Designing a minibinder for a PepSY-like domain

A surface that mixes aromatic rings and aliphatic side chains with polar groups poses a double problem: a binder has to cover the nonpolar parts while replacing any hydrogen bonds to water that it displaces. The site here is such a surface, spread over helices, strands and loops of a beta-lactamase-inhibitor-like PepSY-like domain-containing protein from Chitinophagaceae. All structures and all changes in binding described below are computed, and none has been checked by measurement.

Target sequence: MKQFFTLVLLAASFFAKSTPVNSKPTEPAAVQAFEAAYGKNANATWNCTPSGCRVQFEHKGQYITAVYSQTGKLRFYKKHILSTQLPTALQLSLKNRLNAYWISDVQETSAPNGATYVITLENASKKITLNASGGTWQQTKTISKA

Starting binder, 68 residues: DKKFEKIIKAYPKELQEYLKEILKELRKKDFDKVFKLFKKKLKKEGLSEKRRYAILNFFFQIKIIKQQ

A model of the two together, with the target as the first chain:
């Protein structure tokens, strides 16, 4: 003789990391600083955390991510760039990798102490991230694909 | 040549026809003219920035590989 217990409803809510928040935060200092620098931008997407606010927007045909402190101070910005916008030495140093990989992303980070670069290379089996703050690339991440 | 065929196959399948078209146009026109044409073409076709940049970065691979 078998006894059955009532099934306990387990609601597991999974929130993807990329939660789309399209609403502009209520008048924080970061929004005021952004609008003073770039004007109002209906396509801007905001994501605020305890460490500050991140805004993604298009300016002069380039997609930019800016990071502001809680007090509205610009910390840095990142641009998605084409590989031809890299410094020439960094372009040439990629040659041996480009036989096996294609370039899926190139980012420039502009901060007070200079520019740094991140490039993403992909093929069917791997996704590789390289970082540069000088004249050479250093591999910092490798992800295997299924 | 066969090197570019391997590189094209490494791209997402939905982008590969654009890359074949780039190679076809480069037989007829110089590099800078084809690059400018595709930059305008891809934006007019409404491709996302990610897809446009992935396709346009192929011009860089051609340039770097051929400079040997």
């Amino acid at each position: 003789m078998k006894q059955f217990f009532t099934l306990v409803l387990l609601a597991a809510s999974f929130f993807a990391k990329s939660t789309p928040v399209n609403s502009k935060p209520t008048e924080p200092a970061a929004v005021q600083a952004f609008e003073a620098a770039y004007g109002k931008n209906a396509n801007a997407t905001w994501n605020c955390t305890p460490s500050g606010c991140r805004v993604q927007f298009e300016h002069k045909g380039q997609y930019i991510t800016a990071v502001y402190s809680q007090t509205g101070k610009l910390r840095f910005y990142k641009k998605h760039i084409l590989s031809t916008q890299l410094p020439t030495a960094l372009q040439l140093s990629l040659k041996n990798r480009l036989n096996a990989y294609w370039i899926s992303d190139v980012q420039e980070t502009s901060a007070p102490n200079g520019a740094t670069y991140v490039i993403t290379l992909e093929n069917a089996s791997k996704k590789i991230t390289l970082n540069a703050s000088g004249g050479t690339w250093q591999q910092t991440k490798t992800i295997s694909k299924a | 040549d066969k090197k570019f065929e391997k590189i094209i196959k490494a791209y997402p399948k939905e982008l590969q026809e654009y890359l074949k078209e780039i190679l076809k146009e480069l037989r007829k026109k110089d590099f800078d003219k084809v690059f400018k044409l595709f930059k305008k073409k891809l934006k007019k076709e409404g491709l996302s920035e990610k897809r446009r940049y992935a396709i346009l970065n192929f011009f860089f691979q051609i340039k770097i590989i051929k400079q040997q």

The starting binder meets the target mainly through its fourth helix, which runs from target Y63, past target L82 and S83, to target K95 and L98. The end of the binder's first helix and the following loop lie against target W102. Each trial makes a swap in the binder and compares the result with the parent, meaning the best design so far.

1. What does A54F, in the binder's fourth helix, do to the starting design? Computed binding goes down sharply. The alanine rests its methyl group against target W102, whereas the phenylalanine variant cannot be placed on the target with confidence, so there are no new contacts to compare. A plausible inference is that the space beside the tryptophan is too tight for a benzyl group. The parent keeps A54.

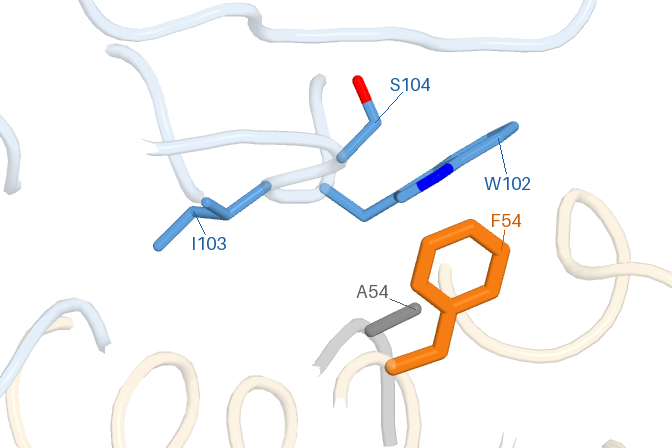
The A54F swap beside target W102, I103 and S104, with the old side chain in gray, the new one in orange and target residues in blue. The close-ups each come from a single predicted structure, whose polar contacts are dashed; a bond that most other predictions lack is treated as absent in the text.

2. How does I64M, near the end of the fourth helix, compare with the parent? It comes out ahead in the prediction. The isoleucine lies against target K95, and the methionine instead reaches target L98. Methionine is unbranched and flexible, which may let it settle against the leucine in a way that the stiffer isoleucine cannot. I64M is carried forward into the new parent.

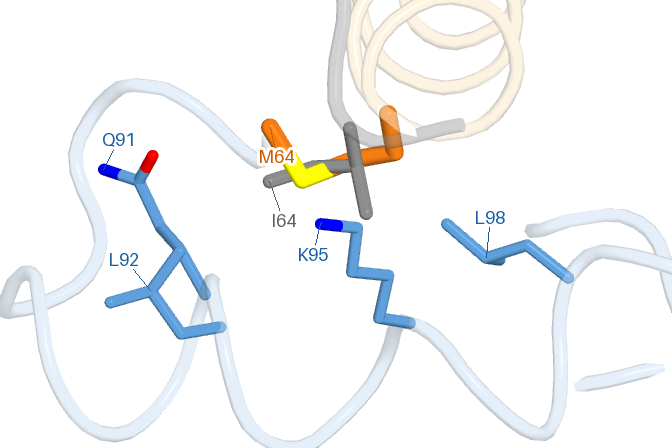
The I64M swap with target Q91, L92, K95 and L98.

3. What follows from F60I, in the middle of the fourth helix? The swap is predicted to be harmful. The parent's phenylalanine spreads across target S83, T84, Q91, L94, L98 and I103, while the isoleucine touches only target L82 and T84. Contacts also shift elsewhere: binder I7 and Q61 come against target W102, but binder A10 loses its backbone hydrogen bond to that residue and binder P12 loses touch with it. Isoleucine is hydrophobic too, so the likely shortfall is in reach and shape. F60 stays.

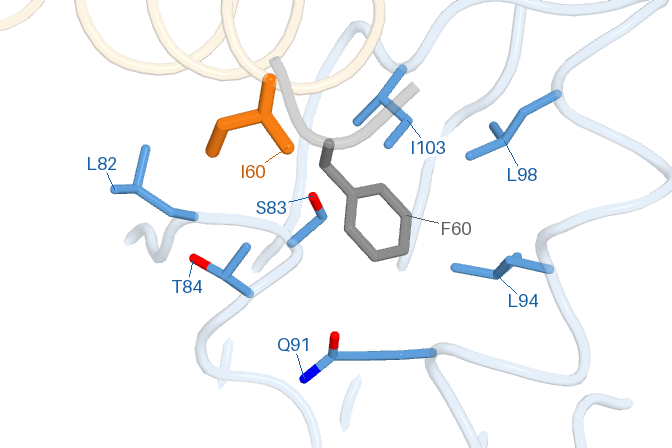
The F60I swap with target L82, S83, T84, Q91, L94, L98 and I103.

4. Where does L56M, one turn earlier on that helix, leave the design? It leaves it behind the parent in the prediction. Leucine and methionine both lie against target L82, so the contacts do not explain the difference. Leucine's forked tip may simply fit this spot better than a longer, more mobile chain. The parent keeps L56.

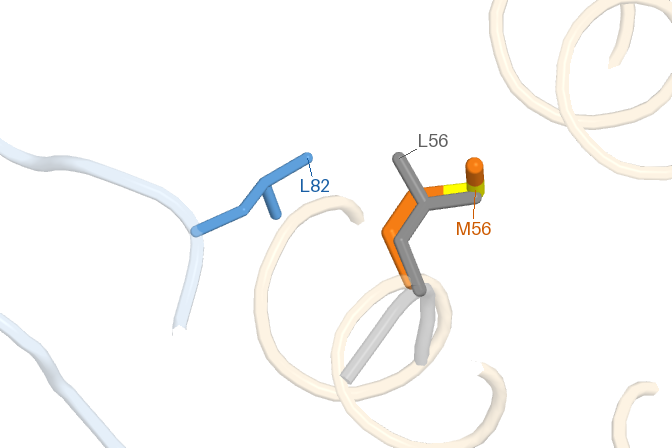
The L56M swap beside target L82.

5. What is the effect of I65V, toward the end of the fourth helix? It is predicted to be harmless, with no clear gain either. Isoleucine only grazes target L98 and N99, and valine does the same. Removing a carbon from a side chain with so little contact apparently costs little. The parent is unchanged.

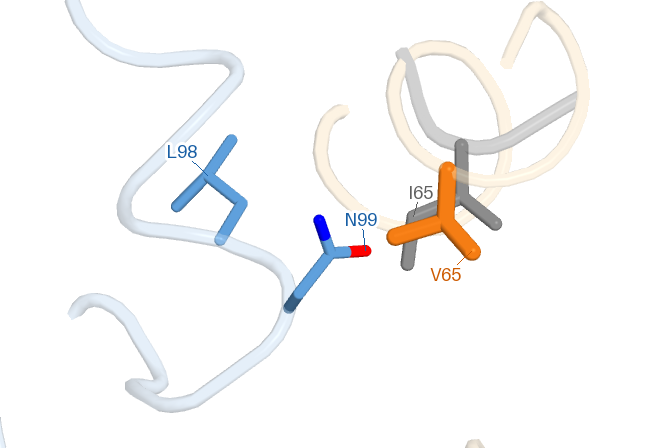
The I65V swap with target L98 and N99.

6. How does L56I, which exchanges leucine for its isomer, turn out? The result is a large predicted loss. Isoleucine still meets target L82, but the surroundings shift. Binder Y53 leaves target H80 and forms a hydrogen bond to the backbone of target I81, binder Q68 comes off target K95, and binder I7 and A10 pick up target N99 and N123, respectively. Branching close to the backbone may sit awkwardly in this helix. Together with L56M, the trial suggests that this position needs leucine's particular shape, and L56 is retained.

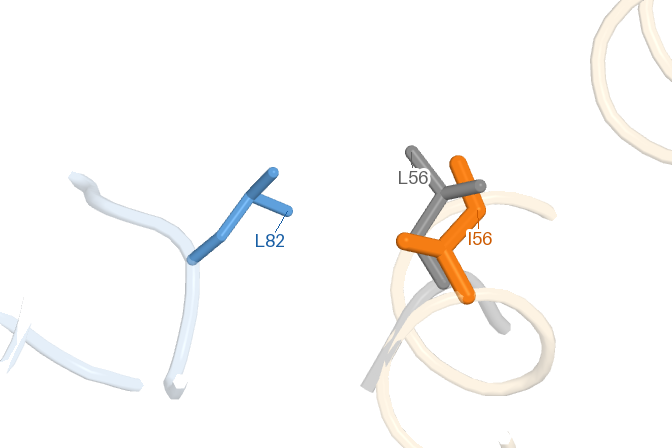
The L56I swap beside target L82.

7. What happens with F60L? Computed binding goes down. Like isoleucine before it, leucine touches only target L82 and T84, giving up the ring's contacts with target S83, Q91, L94, L98 and I103. Binder N57 gains contact with target L82, while binder A10 again loses its backbone hydrogen bond to target W102. Moving the branch point does not restore the coverage, which points to the broad ring as the missing feature. The parent keeps F60.

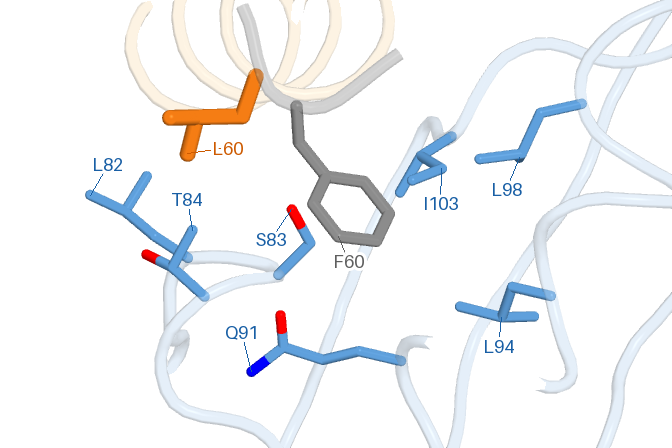
The F60L swap with target L82, S83, T84, Q91, L94, L98 and I103.

8. What comes of I65Q, which puts an amide at this position? It is computed to be unfavorable. Where isoleucine merely brushes target L98 and N99, glutamine forms a hydrogen bond to N99, but binder Q68 loses its contact with target K95. An exposed hydrogen bond competes with water and may be worth little. Since valine is tolerated, some nonpolar character may matter more here than an added bond. I65 stays.

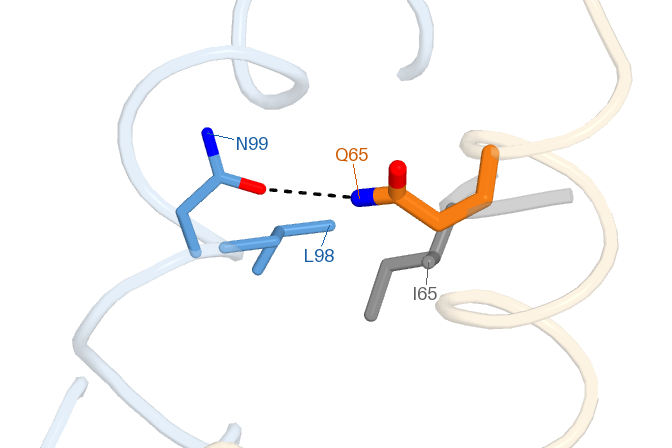
The I65Q swap with target L98 and N99.

9. How does the design respond to A10E, at the end of the first helix? The swap is a predicted gain. Alanine contributes a backbone hydrogen bond to target W102. Glutamate keeps that bond, lies against target N123 and adds a hydrogen bond to the backbone of target A124. Its longer side chain seems to extend the interface onto a polar area that suits a carboxylate, without giving up the existing contact. The new parent is A10E+I64M.

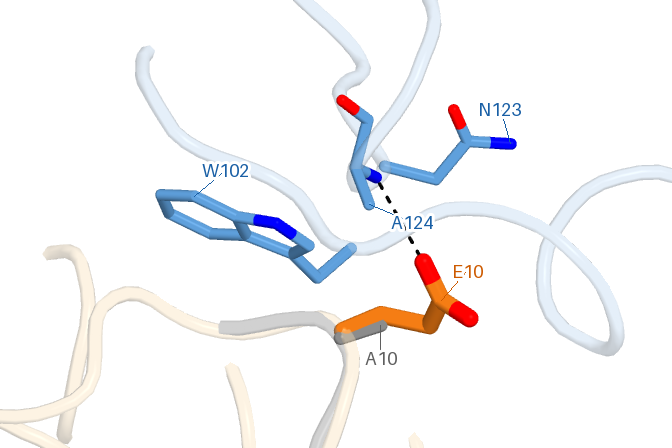
The A10E swap with target W102, N123 and A124.

10. What does F60W, with its larger ring system, do? It comes out behind in the prediction. Tryptophan retains the phenylalanine's contacts with target S83, T84, Q91, L94, L98 and I103, and adds a hydrogen bond to Q91. Binder I7 also gains target N99, and binder M64 gains target L92. These contacts do not account for the outcome, though the indole may be too bulky to sit without strain where a phenyl ring fits. The parent keeps F60.

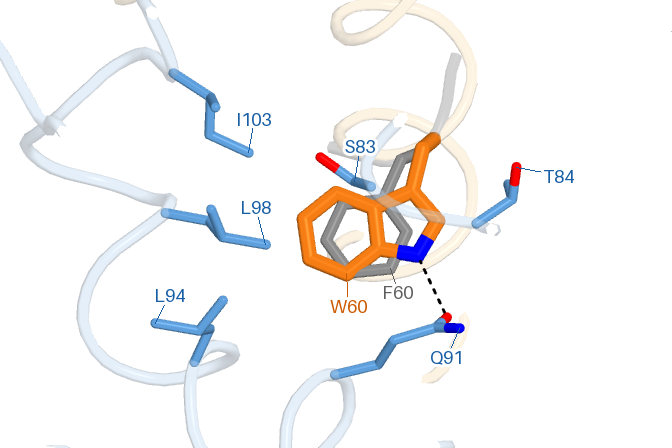
The F60W swap with target S83, T84, Q91, L94, L98 and I103.

11. What is the result of Y11Q, in the loop after the first helix? It is predicted to be very harmful. The tyrosine lies against target W102, and with glutamine in its place the modelled complex is too uncertain to describe. The ring probably offers the tryptophan a broad surface that a flexible amide cannot, and it may also help hold the binder's loop in shape. Y11 is retained.

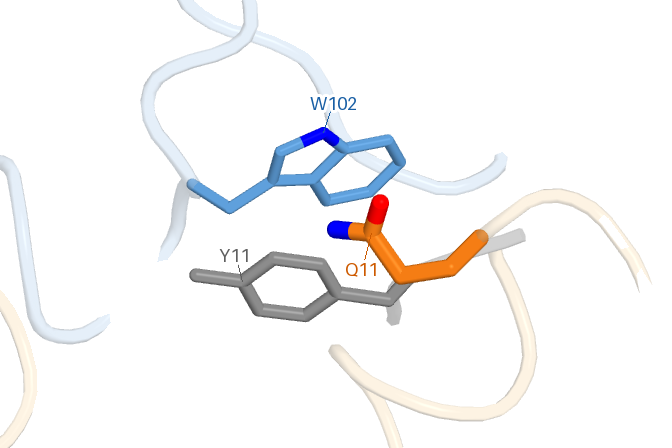
The Y11Q swap beside target W102.

12. How does I7Q, within the first helix, fare? Computed binding is essentially unchanged. Isoleucine makes only glancing contact with target L98 and N99, while glutamine forms a hydrogen bond to the backbone of L98. Binder M64 also gains contact with target L92. At the rim of the interface, the new bond may only just repay the cost of taking the amide out of water. The swap is not carried forward.

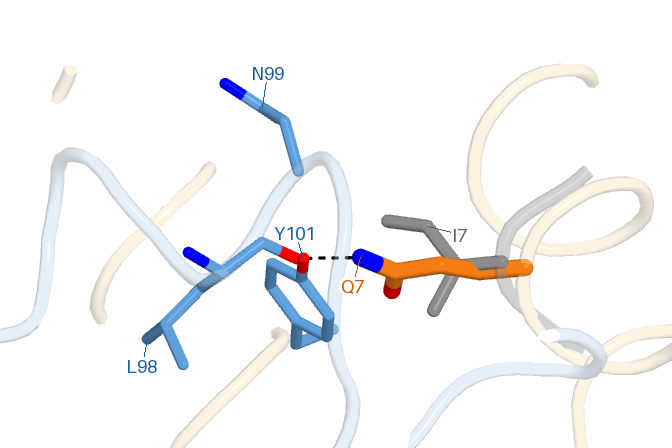
The I7Q swap with target L98, N99 and Y101.

13. What does Q61F, in the fourth helix, mean for the design? Computed binding goes down by a wide margin. Glutamine forms hydrogen bonds to the backbone of target L98 and Y101, whereas phenylalanine can only lean against L98. Binder Q68 also loses its hydrogen bonds to target N99 and the backbone of target K95. New contacts appear elsewhere, including a salt bridge from binder K43 to target E58, but do not make up the difference. The ring probably covers backbone groups that need a polar partner, so Q61 stays.

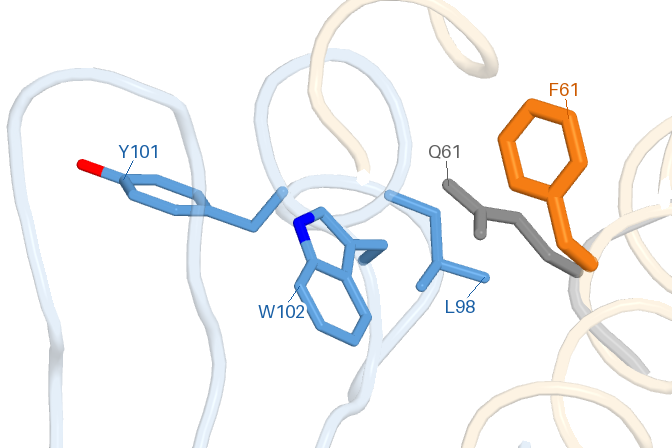
The Q61F swap with target L98, Y101 and W102.

14. How does F60V compare with the parent? It is computed to be strongly unfavorable. Of the patch that phenylalanine covers, valine reaches only target T84. As in the previous trial, binder Q68 loses its hydrogen bonds and the salt bridge from binder K43 to target E58 appears. Across the swaps at this position, the aliphatic side chains seem to underfill the site, valine most of all, while tryptophan may overfill it. The parent keeps F60.

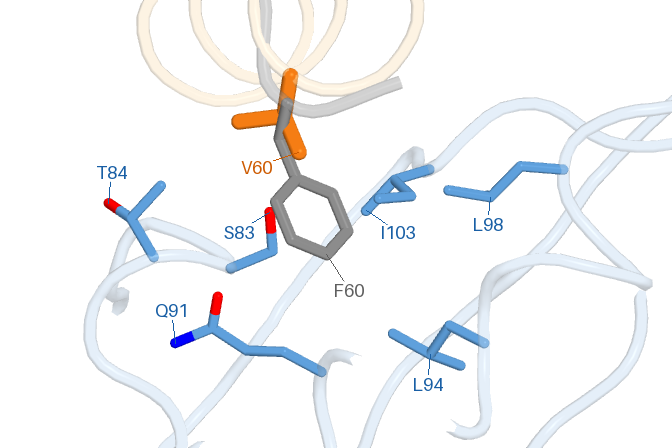
The F60V swap with target S83, T84, Q91, L94, L98 and I103.

15. What happens with Y53N, early in the fourth helix? Computed binding goes up. Tyrosine lies across target H80, I81 and L82, and the smaller asparagine keeps only L82. Meanwhile, binder R52 gains a hydrogen bond to the backbone of target G61, and binder I65 settles against target N99. One reading is that the bulky ring holds the helix slightly off its best position, so removing it improves contacts on either side. The parent becomes A10E+Y53N+I64M.

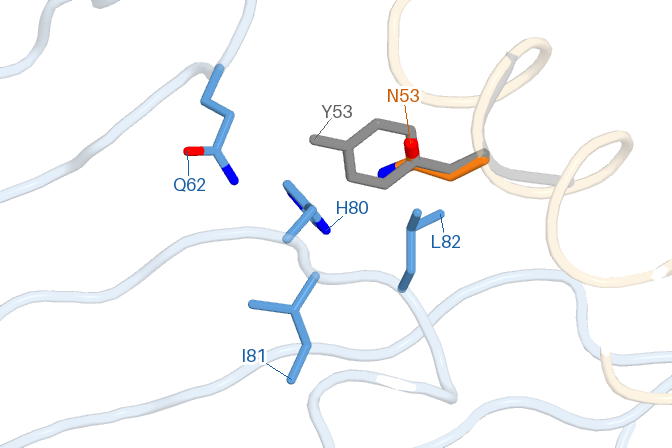
The Y53N swap with target Q62, H80, I81 and L82.

16. What is the outcome of Y11K? It falls far behind in the prediction. Lysine still touches target W102, as tyrosine does, but neighboring binder E10 loses both its backbone hydrogen bond to W102 and its contact with target N123. Binder I65 also comes away from target L98. As with glutamine, a flexible polar chain seems unable to support this region the way a ring does. Y11 stays.

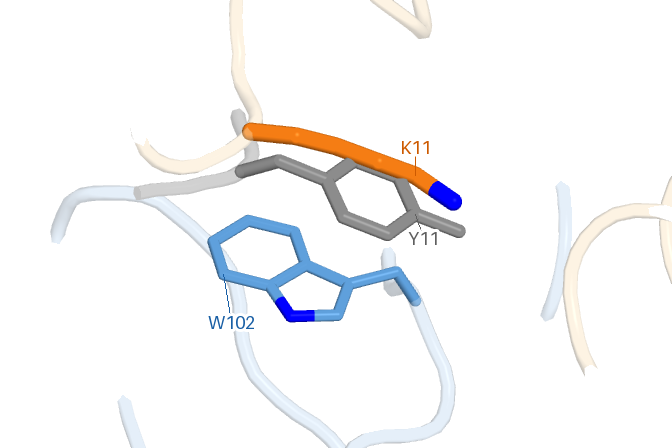
The Y11K swap beside target W102.

17. What does Y11F, which removes only the hydroxyl, change? It is predicted to be neutral. Phenylalanine lies against target W102 just as tyrosine does. Binder Q61 loses contact with target W102, binder I65 with target L98, and binder Q68 its hydrogen bond to the backbone of target K95, all without a clear net effect. Set beside the glutamine and lysine swaps, this suggests that the ring matters and the hydroxyl is dispensable. The parent keeps Y11.

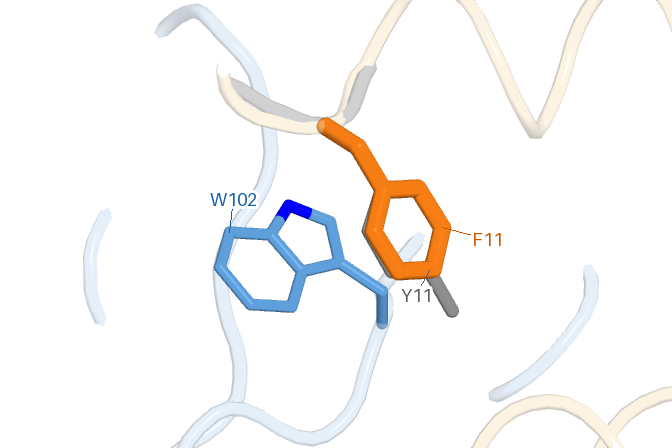
The Y11F swap beside target W102.

18. Where does Q67V, at the end of the fourth helix, leave the design? It comes out about level with the parent in the prediction. Both glutamine and valine only skim target K95, and although binder Q68 loses its hydrogen bond to the backbone of K95, there is no evident penalty. The position appears too peripheral for this change in chemistry to matter. The parent is unchanged.

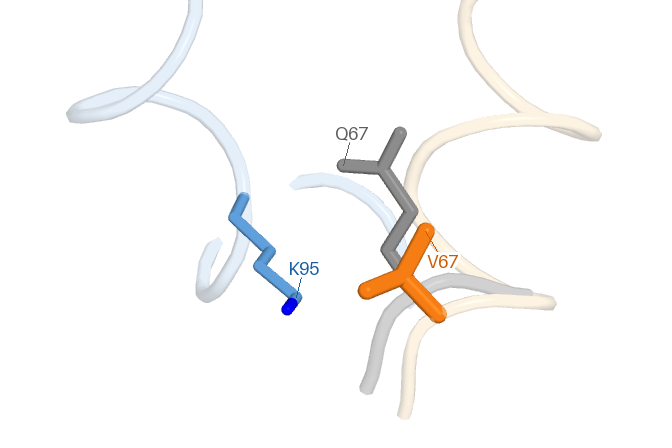
The Q67V swap beside target K95.

The best design overall is A10E+Y53N+I64M. It comes out far ahead of the starting binder in the prediction, and its interface is modelled with confidence.

Final binder: DKKFEKIIKEYPKELQEYLKEILKELRKKDFDKVFKLFKKKLKKEGLSEKRRNAILNFFFQIKMIKQQ

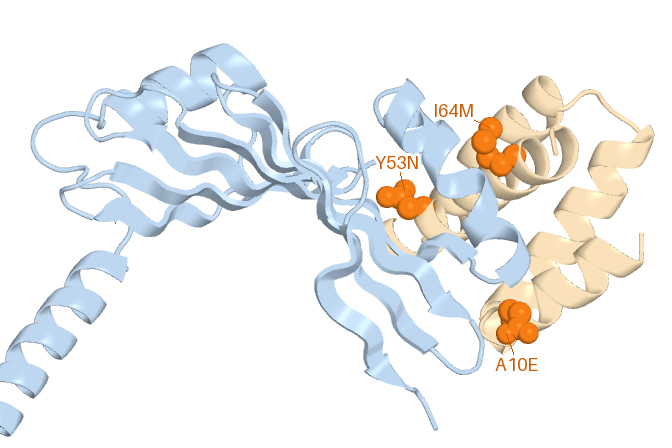
The whole final complex, with the target in pale blue, the binder in pale orange and the side chains that differ from the start as orange spheres.

The predictions favor a binder whose fourth helix combines closely fitted nonpolar side chains with well-placed amides. Binder position 60 is best filled by phenylalanine, covering the patch around target T84, Q91, L98 and I103. Position 56 prefers leucine against target L82, and position 64 prefers methionine to isoleucine beside target K95 and L98. Binder Q61 supplies hydrogen bonds to the backbone of target L98 and Y101. Binder N57 bonds to target S83 and binder E49 to the backbone of target Y63, though neither is tested by a swap. At position 53, a small asparagine is favored over tyosine's bulky ring.

Around target W102, the predictions favor an aromatic ring at binder position 11 and a glutamate at position 10 that reaches target N123 and A124. The rim is more forgiving, accepting glutamine at binder position 7 and valine at 65 or 67. The predictions weigh against a bulky ring at binder position 54 or 61, a smaller or larger substitute for F60, methionine or isoleucine at 56, a flexible polar chain at 11, and glutamine at 65. They also caution against judging a swap by an added hydrogen bond alone, since at this site the fit of the whole side chain appears to matter more.